# Side-chain edits in a nanobody directed at a bacterial DUF1257 protein

An aspartate on a β-strand, met by arginines from the starting nanobody, marks the site on the target, a bacterial DUF1257 domain-containing protein. The site also includes a polar loop, some hydrophobic side chains and charged helical residues. Nothing here comes from measurement: every structure and outcome is computed.

Target sequence: MSHFSTLRTKITDAEILKTSLRDLGINVKTEADVRGYNGQRVRSDIVAVLEGEYDLGWSRNSDGSFDLIADLWGVAKKHNQTELINSINQKYAVNKTLAEVKQRGLQNANVKLVVQK

Starting nanobody: QVQLVESGGALVQPGGSLRLSCAASGFTVTTLEMRWYRQAPGKEREWVAGISSSGDERSYEDSVEGRFTISRDDARNTVYLQMNSLKPEDTAVYYCAALLRFSKLQRITYWGQGTQVTVSS

The two are predicted to dock like this:
Amino acid sequence: MSHFSTLRTKITDAEILKTSLRDLGINVKTEADVRGYNGQRVRSDIVAVLEGEYDLGWSRNSDGSFDLIADLWGVAKKHNQTELINSINQKYAVNKTLAEVKQRGLQNANVKLVVQK
Amino acid sequence: QVQLVESGGALVQPGGSLRLSCAASGFTVTTLEMRWYRQAPGKEREWVAGISSSGDERSYEDSVEGRFTISRDDARNTVYLQMNSLKPEDTAVYYCAALLRFSKLQRITYWGQGTQVTVSS
């Protein structure tokens, strides 16, 4: 019996997600299994390796967005799963915004330099 | 029996262009999600672009969006990656991948051998 849940997220940027997990002190694996109940495993694109025997995973959809995949009952044994997931989403949103502002600034500067020369 | 063979990798100067090809056999490219990945020395393999089995959805990693285009030729059973405005940071081995999904929880990924792209002056 699978205890894995799948939740749609608004996450689209794997590099920012991995950075956000690392900023929170969470070990990251890619193209790896998410640990679940009774030794069950589900392959995901990105895995947050948590303390205990349960992980969080993200699987990319064809539209580029990620679904969160986890045995949330198992995760809840050692973690406040709601606070953990909220912290990850908040860090991601902050890091994504900062990256977009930086990218737009660099693109504008490069365009101005090319046009002026 | 599923095989993916990448080709088109080369040495190019910054600002140059390349077109990578992924010839598929053992399946029809319109039946599986197709992706391009890349791996620079000492780094993790990272996703670059994807195209849905229907062809209606295409997605790109932020650093290549606007410069790279994924496409496919159904008659030739081949997927392409057009790479424009190449930068030294794009230097990597590029891999084609096909994803067979049995459910949201179960999938198999088939990998090609890779083709080397080097962007250097």
């Amino acid at each position: 019996m699978s205890h894995f849940s799948t939740l749609r997220t608004k996450i689209t940027d794997a590099e920012i997600l991995k950075t956000s997990l690392r900023d929170l002190g969470i070990n990251v694996k890619t193209e790896a299994d998410v640990r679940g109940y009774n030794g069950q495993r589900v392959r995901s694109d990105i895995v947050a390796v948590l303390e205990g025997e349960y992980d969080l995973g993200w699987s990319r959809n064809s539209d580029g967005s990620f679904d969160l995949i986890a045995d949330l009952w198992g995760v809840a044994k050692k973690h406040n799963q709601t606070e953990l997931i909220n912290s990850i989403n908040q860090k991601y949103a902050v890091n994504k915004t900062l990256a977009e502002v930086k990218q737009r600034g660099l693109q504008n500067a490069n365009v101005k330099l090319v046009v002026q020369k | 029996q599923v095989q993916l063979v990448e080709s088109g990798g080369a040495l190019v100067q910054p600002g140059g262009s390349l077109r990578l090809s992924c010839a598929a056999s053992g399946f029809t490219v319109t039946t599986l999600e197709m992706r391009w990945y890349r791996q620079a020395p000492g780094k993790e393999r990272e996703w670059v672009a994807g195209i849905s089995s229907s062809g209606d959805e295409r997605s790109y990693e932020d650093s290549v969006e606007g410069r790279f285009t994924i496409s496919r030729d159904d008659a030739r059973n081949t997927v392409y990656l057009q790479m424009n405005s190449l930068k030294p940071e794009d230097t990597a081995v590029y891999y084609c991948a096909a994803l067979l999904r049995f459910s949201k929880l179960q999938r198999i990924t088939y990998w090609g051998q890779g083709t080397q792209v080097t962007v250097s002056s």

Residues are numbered sequentially along each chain, without an antibody scheme. All edits are in the binder, and each variant is made from and compared with the parent, the best design so far.

## 1. Ser59Arg/Arg107Asn

In CDR2, Ser59 grazes the target's Ser62–Gly64 loop, while Arg107 in CDR3 forms salt bridges with target Glu31 and Asp45. The variant is predicted to bind more weakly, with no reliable placement on the target. Neutral asparagine cannot replace those salt bridges, although the bulk added at position 59 may also contribute.

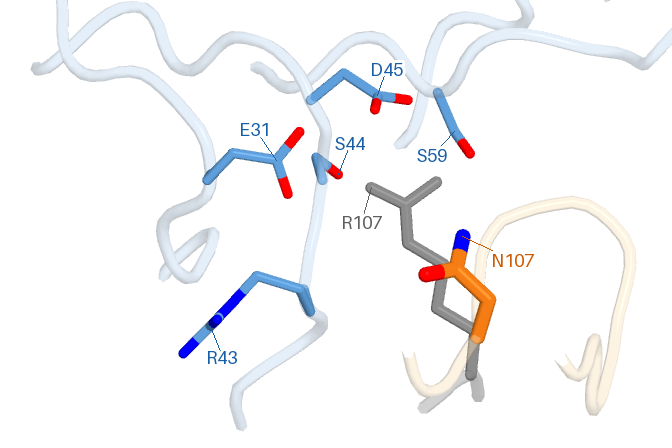
Arg107Asn is overlaid on the parent's pose, with the old side chain gray, the new one orange, and target residues, including Glu31 and Asp45, blue. In every panel, a dashed line is a polar contact in that particular model; the discussion ignores those that don't recur across predictions.

## 2. Leu32Tyr/Leu100Gln

Neither Leu32 in CDR1 nor Leu100 in CDR3 touches the target consistently. Computed binding goes down, and the binder's position becomes uncertain. The contacts do not explain the loss.

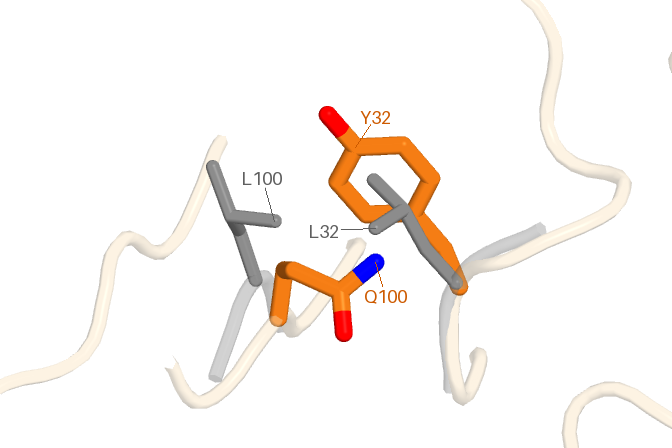
Leu32Tyr/Leu100Gln is overlaid on the parent's pose, with no target residue near enough to draw.

## 3. Lys104Leu/Arg107Tyr

Lys104 in CDR3 pairs with target Asp67 and lies near the like-charged target Arg8; Arg107 pairs with target Glu31 and Asp45. Predicted affinity is lower, and no well-defined complex emerges. Both edits remove positive charges facing carboxylates, a likely cause that cannot be assigned to either alone.

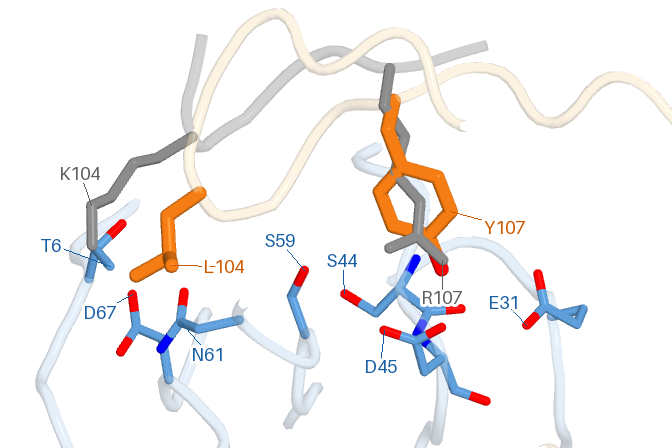
Lys104Leu/Arg107Tyr is overlaid on the parent's pose near target Thr6, Glu31, Asp45 and Asp67.

## 4. Ser59Asn/Arg107Gly

These edits replace the serine at the edge of the target's polar loop and the arginine bridging target Glu31 and Asp45. The variant is expected to be a weaker binder and cannot be placed with confidence. Glycine gives up the charge and may loosen CDR3, though its effect is not separated from that of Ser59Asn.

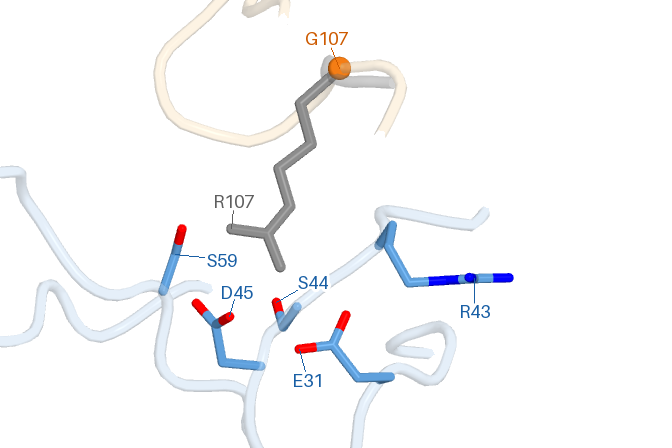
Arg107Gly is overlaid on the parent's pose near target Glu31, Ser44 and Asp45.

## 5. Ser103Asp

Ser103 in CDR3 has no persistent target contact. The edit is predicted to be helpful, and this variant becomes the parent. Asp103 also lacks a steady partner, so the benefit may be indirect, perhaps through loop conformation or overall charge.

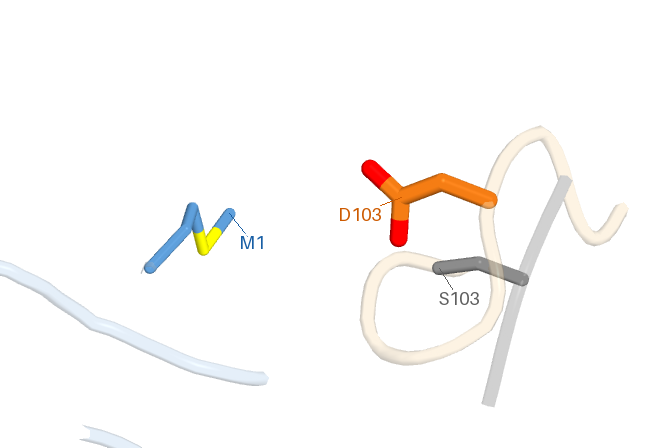
Ser103Asp is shown with target Met1.

## 6. Ser53Ala/Lys104Pro

Ser53 in CDR2 makes no lasting contact with the target, and in this parent neither does Lys104. The pair is predicted to be harmful and leaves the binding orientation unresolved. Proline restricts the backbone and may distort CDR3, but an effect of Ser53Ala cannot be excluded.

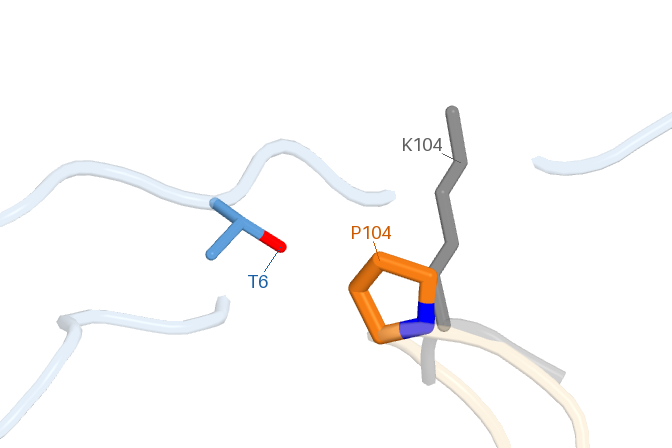
Lys104Pro is shown with target Thr6.

## 7. Arg58Lys/Gln106His

Arg58 in CDR2 has no regular target partner, whereas Gln106 in CDR3 hydrogen-bonds to the backbone of target Arg41. The variant is predicted to bind more tightly, and both edits are carried forward. Lys58 remains unengaged, His106 only brushes target Val42, and binder Glu33 regains packing against target Ser62. The old hydrogen bond appears dispensable, and a small shift in the binder's seating may account for the gain.

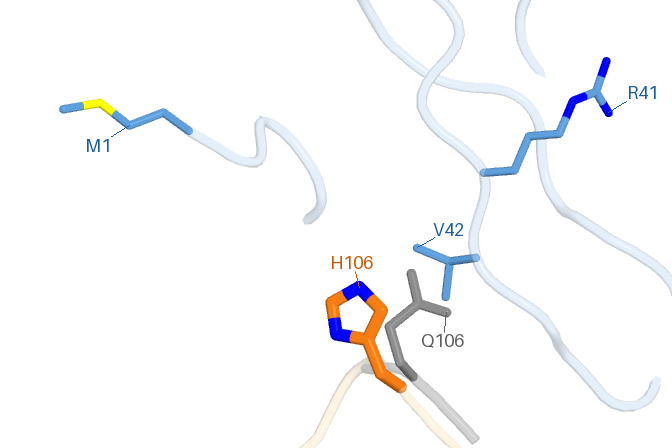
Gln106His is shown with target Met1, Arg41 and Val42.

## 8. Lys104Arg/Leu105Phe

Lys104 now lightly touches target Thr6 and Ile69, and its neighbor Leu105 rests against target Phe4, Thr6 and Val42. Computed binding goes down. Arg104 hydrogen-bonds to target Thr6 and Phe105 extends the packing to target Met1 and Ile69, but binder Arg107 loses its packing against target Ser44. The larger side chains may gain local contacts at the expense of the fit elsewhere in CDR3.

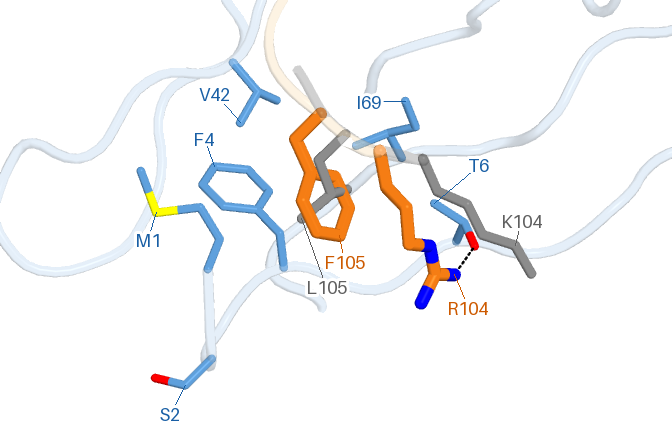
Lys104Arg/Leu105Phe is shown with target Met1, Phe4, Thr6, Val42 and Ile69.

## 9. Arg35Trp/Leu105Ile

Arg35 in CDR1 forms a salt bridge with target Asp45 and a hydrogen bond to the backbone of target Arg60; Leu105 covers the patch around target Phe4. Predicted affinity is much lower, with no dependable model of the complex. Bulky, uncharged tryptophan cannot reproduce the salt bridge, making it a likelier cause than the conservative isoleucine.

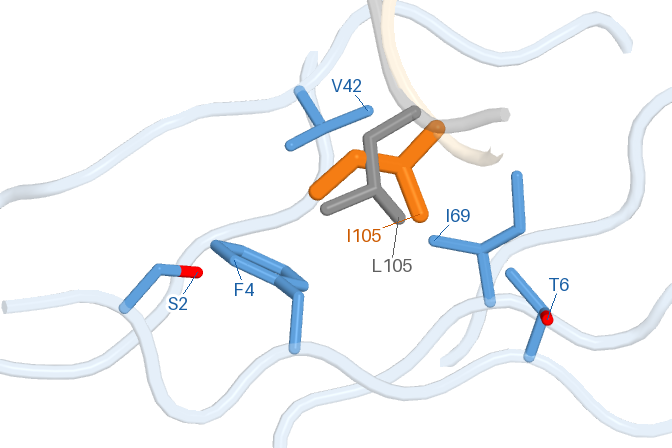
Leu105Ile is shown with target Phe4, Thr6 and Val42.

## 10. Glu57Thr/Leu105Ile

Glu57 in CDR2 lies against target Ser62 and hydrogen-bonds to it, near the negative charge of target Asp63. Leu105 contacts target Phe4, Thr6 and Val42. Together the edits are predicted to be harmless but bring no gain, so the parent stays. Thr57 packs against target Asp63, and Ile105 keeps Phe4 and Val42. Relief of charge repulsion may offset the lost contacts. The tolerance of isoleucine here also points toward Arg35Trp as the main problem in variant 9.

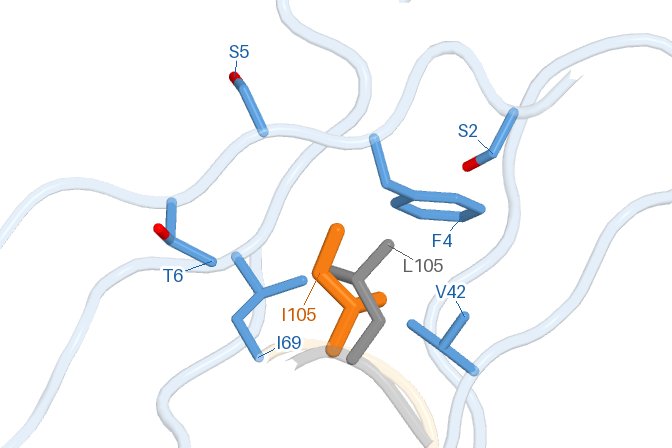
Leu105Ile is shown with target Phe4, Thr6, Val42 and Ile69.

## 11. Leu32Arg

Leu32, which has no stable target contact, is now changed alone. The variant is expected to be a much weaker binder, and its placement is uncertain. Direct contacts give no explanation. Leucine may support the binder's own loops, an inference that also fits variant 2.

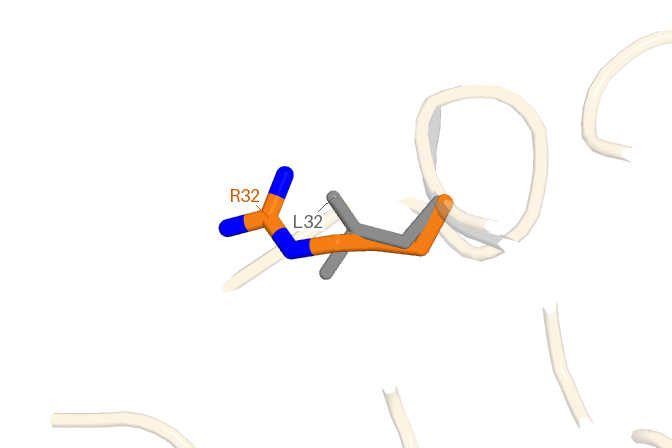
Leu32Arg is overlaid on the parent's pose, with no target residue within drawing range.

## 12. Arg101Ser/His106Tyr

Arg101 in CDR3 hydrogen-bonds to the backbone of target Arg60, and His106 skims target Val42. Computed binding goes down sharply, without a convincing bound arrangement. Serine is probably too short to reach that backbone, although the larger tyrosine could also interfere.

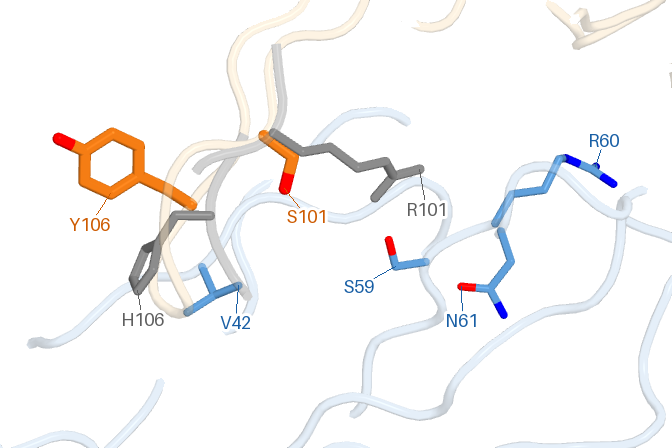
Arg101Ser/His106Tyr is overlaid on the parent's pose near target Val42 and Arg60.

## 13. Ser59Ala/Leu100Lys

In this parent, binder Ser59 hydrogen-bonds to the backbone of target Ser62 and sits against target Asp63; Leu100 has no consistent partner. Predicted affinity is higher, and the variant becomes the parent. Ala59 only grazes the target's Ser62–Gly64 loop, and Lys100 makes no steady contact. The contacts do not account for the gain, and neither edit can be credited alone.

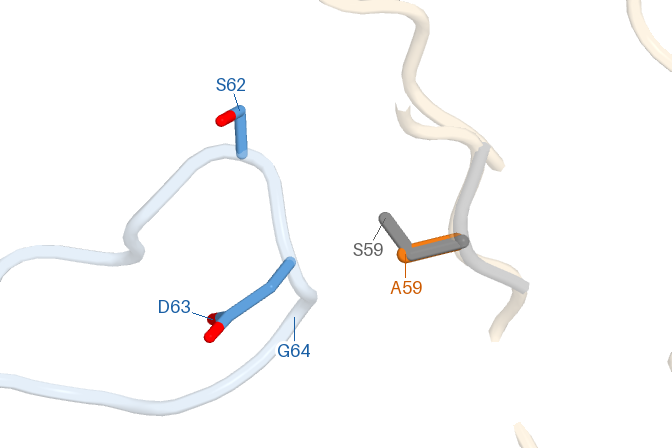
Ser59Ala is shown with target Ser62, Asp63 and Gly64.

## 14. Ser52Thr

Ser52 in CDR2 makes glancing contact with target Ser62. The variant is predicted to bind much more weakly. Thr52 keeps that light touch, but binder Glu57 no longer packs against target Ser62 and Asp63. The added methyl group may displace this part of CDR2, at a cost that outweighs separating Glu57 from the like charge of Asp63.

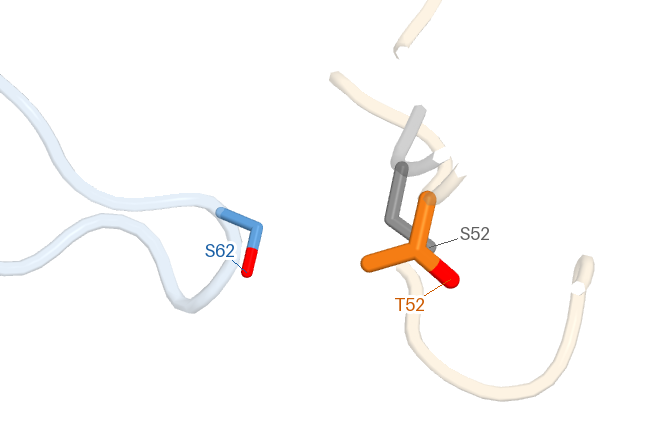
Ser52Thr is shown with target Ser62.

## 15. Glu57Gln/Arg107Glu

Glu57 hydrogen-bonds to target Ser62 and packs against target Ser62 and Asp63. Arg107 bridges target Glu31 and Asp45, lies against target Ser44 and hydrogen-bonds to target Ser59. The pair is predicted to be very harmful, and no trustworthy pose results. Placing glutamate among carboxylates probably turns attraction into repulsion; the share of Glu57Gln is unknown.

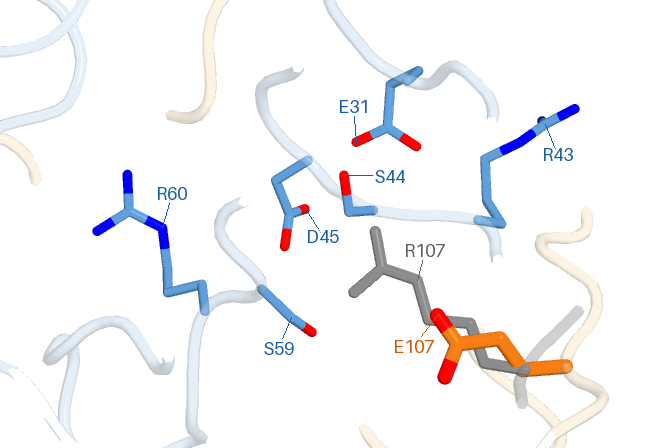
Arg107Glu is overlaid on the parent's pose near target Glu31, Ser44, Asp45 and Ser59.

## 16. Glu33Arg/Arg107Asn

Glu33 in CDR1 rests against target Ser62, and Arg107 engages target Glu31, Ser44, Asp45 and Ser59. Predicted affinity is far lower, and the complex is poorly defined. Loss of the salt bridges is again a plausible cause, and Arg33 may additionally crowd the target's loop.

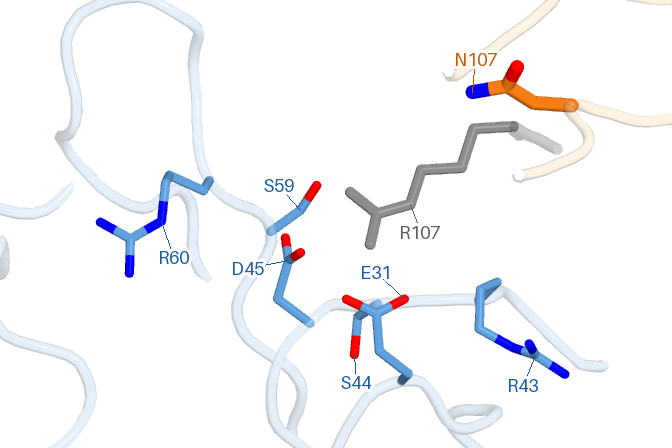
Arg107Asn is overlaid on the parent's pose near target Glu31, Asp45 and Arg60.

## Final design

The best design is variant 13, which carries Arg58Lys/Ser59Ala/Leu100Lys/Ser103Asp/Gln106His. It is predicted to bind much more tightly than the starting nanobody, with moderate confidence in the modelled interface.

Final sequence: QVQLVESGGALVQPGGSLRLSCAASGFTVTTLEMRWYRQAPGKEREWVAGISSSGDEKAYEDSVEGRFTISRDDARNTVYLQMNSLKPEDTAVYYCAALKRFDKLHRITYWGQGTQVTVSS

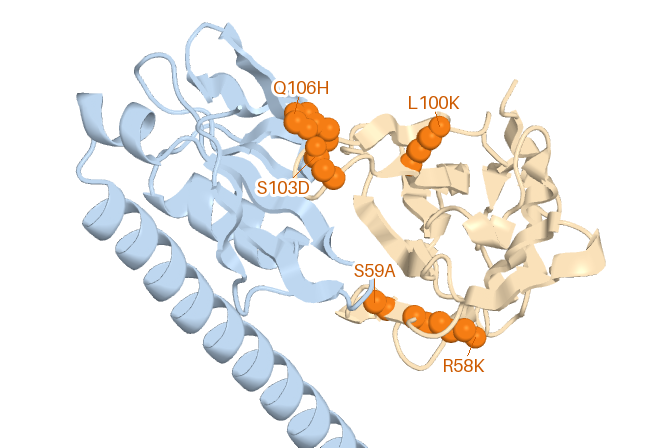
The final complex is shown with the target pale blue, the binder pale orange, and side chains that differ from the start as orange spheres.

## What the predictions favor

The predictions favor arginine at binder positions 35 and 107, facing target Asp45 and, for Arg107, target Glu31. Binder Arg35 and Arg101 also hydrogen-bond to the backbone of target Arg60. Every variant replacing one of these arginines has lower predicted affinity, though each carries a second edit.

Position 105 suits a medium aliphatic side chain against target Phe4 and Val42. Binder Glu33 and Glu57 meet the loop around target Ser62, where small neighbors are favored: serine at 52 and, in combination with Lys100, alanine at 59. The framework contacts remain untested: binder Tyr37 and Trp111 meet target Glu31, Trp47 meets target Arg60, Glu44 pairs with target Lys18 and Arg22, and Asp62 with target Lys96.

The computed gains come from edits at or beyond the edge of the interface that leave the central arginines intact. The predictions argue against removing or reversing those charges, replacing Leu32 with arginine, adding a branch at position 52, or enlarging positions 104 and 105 together.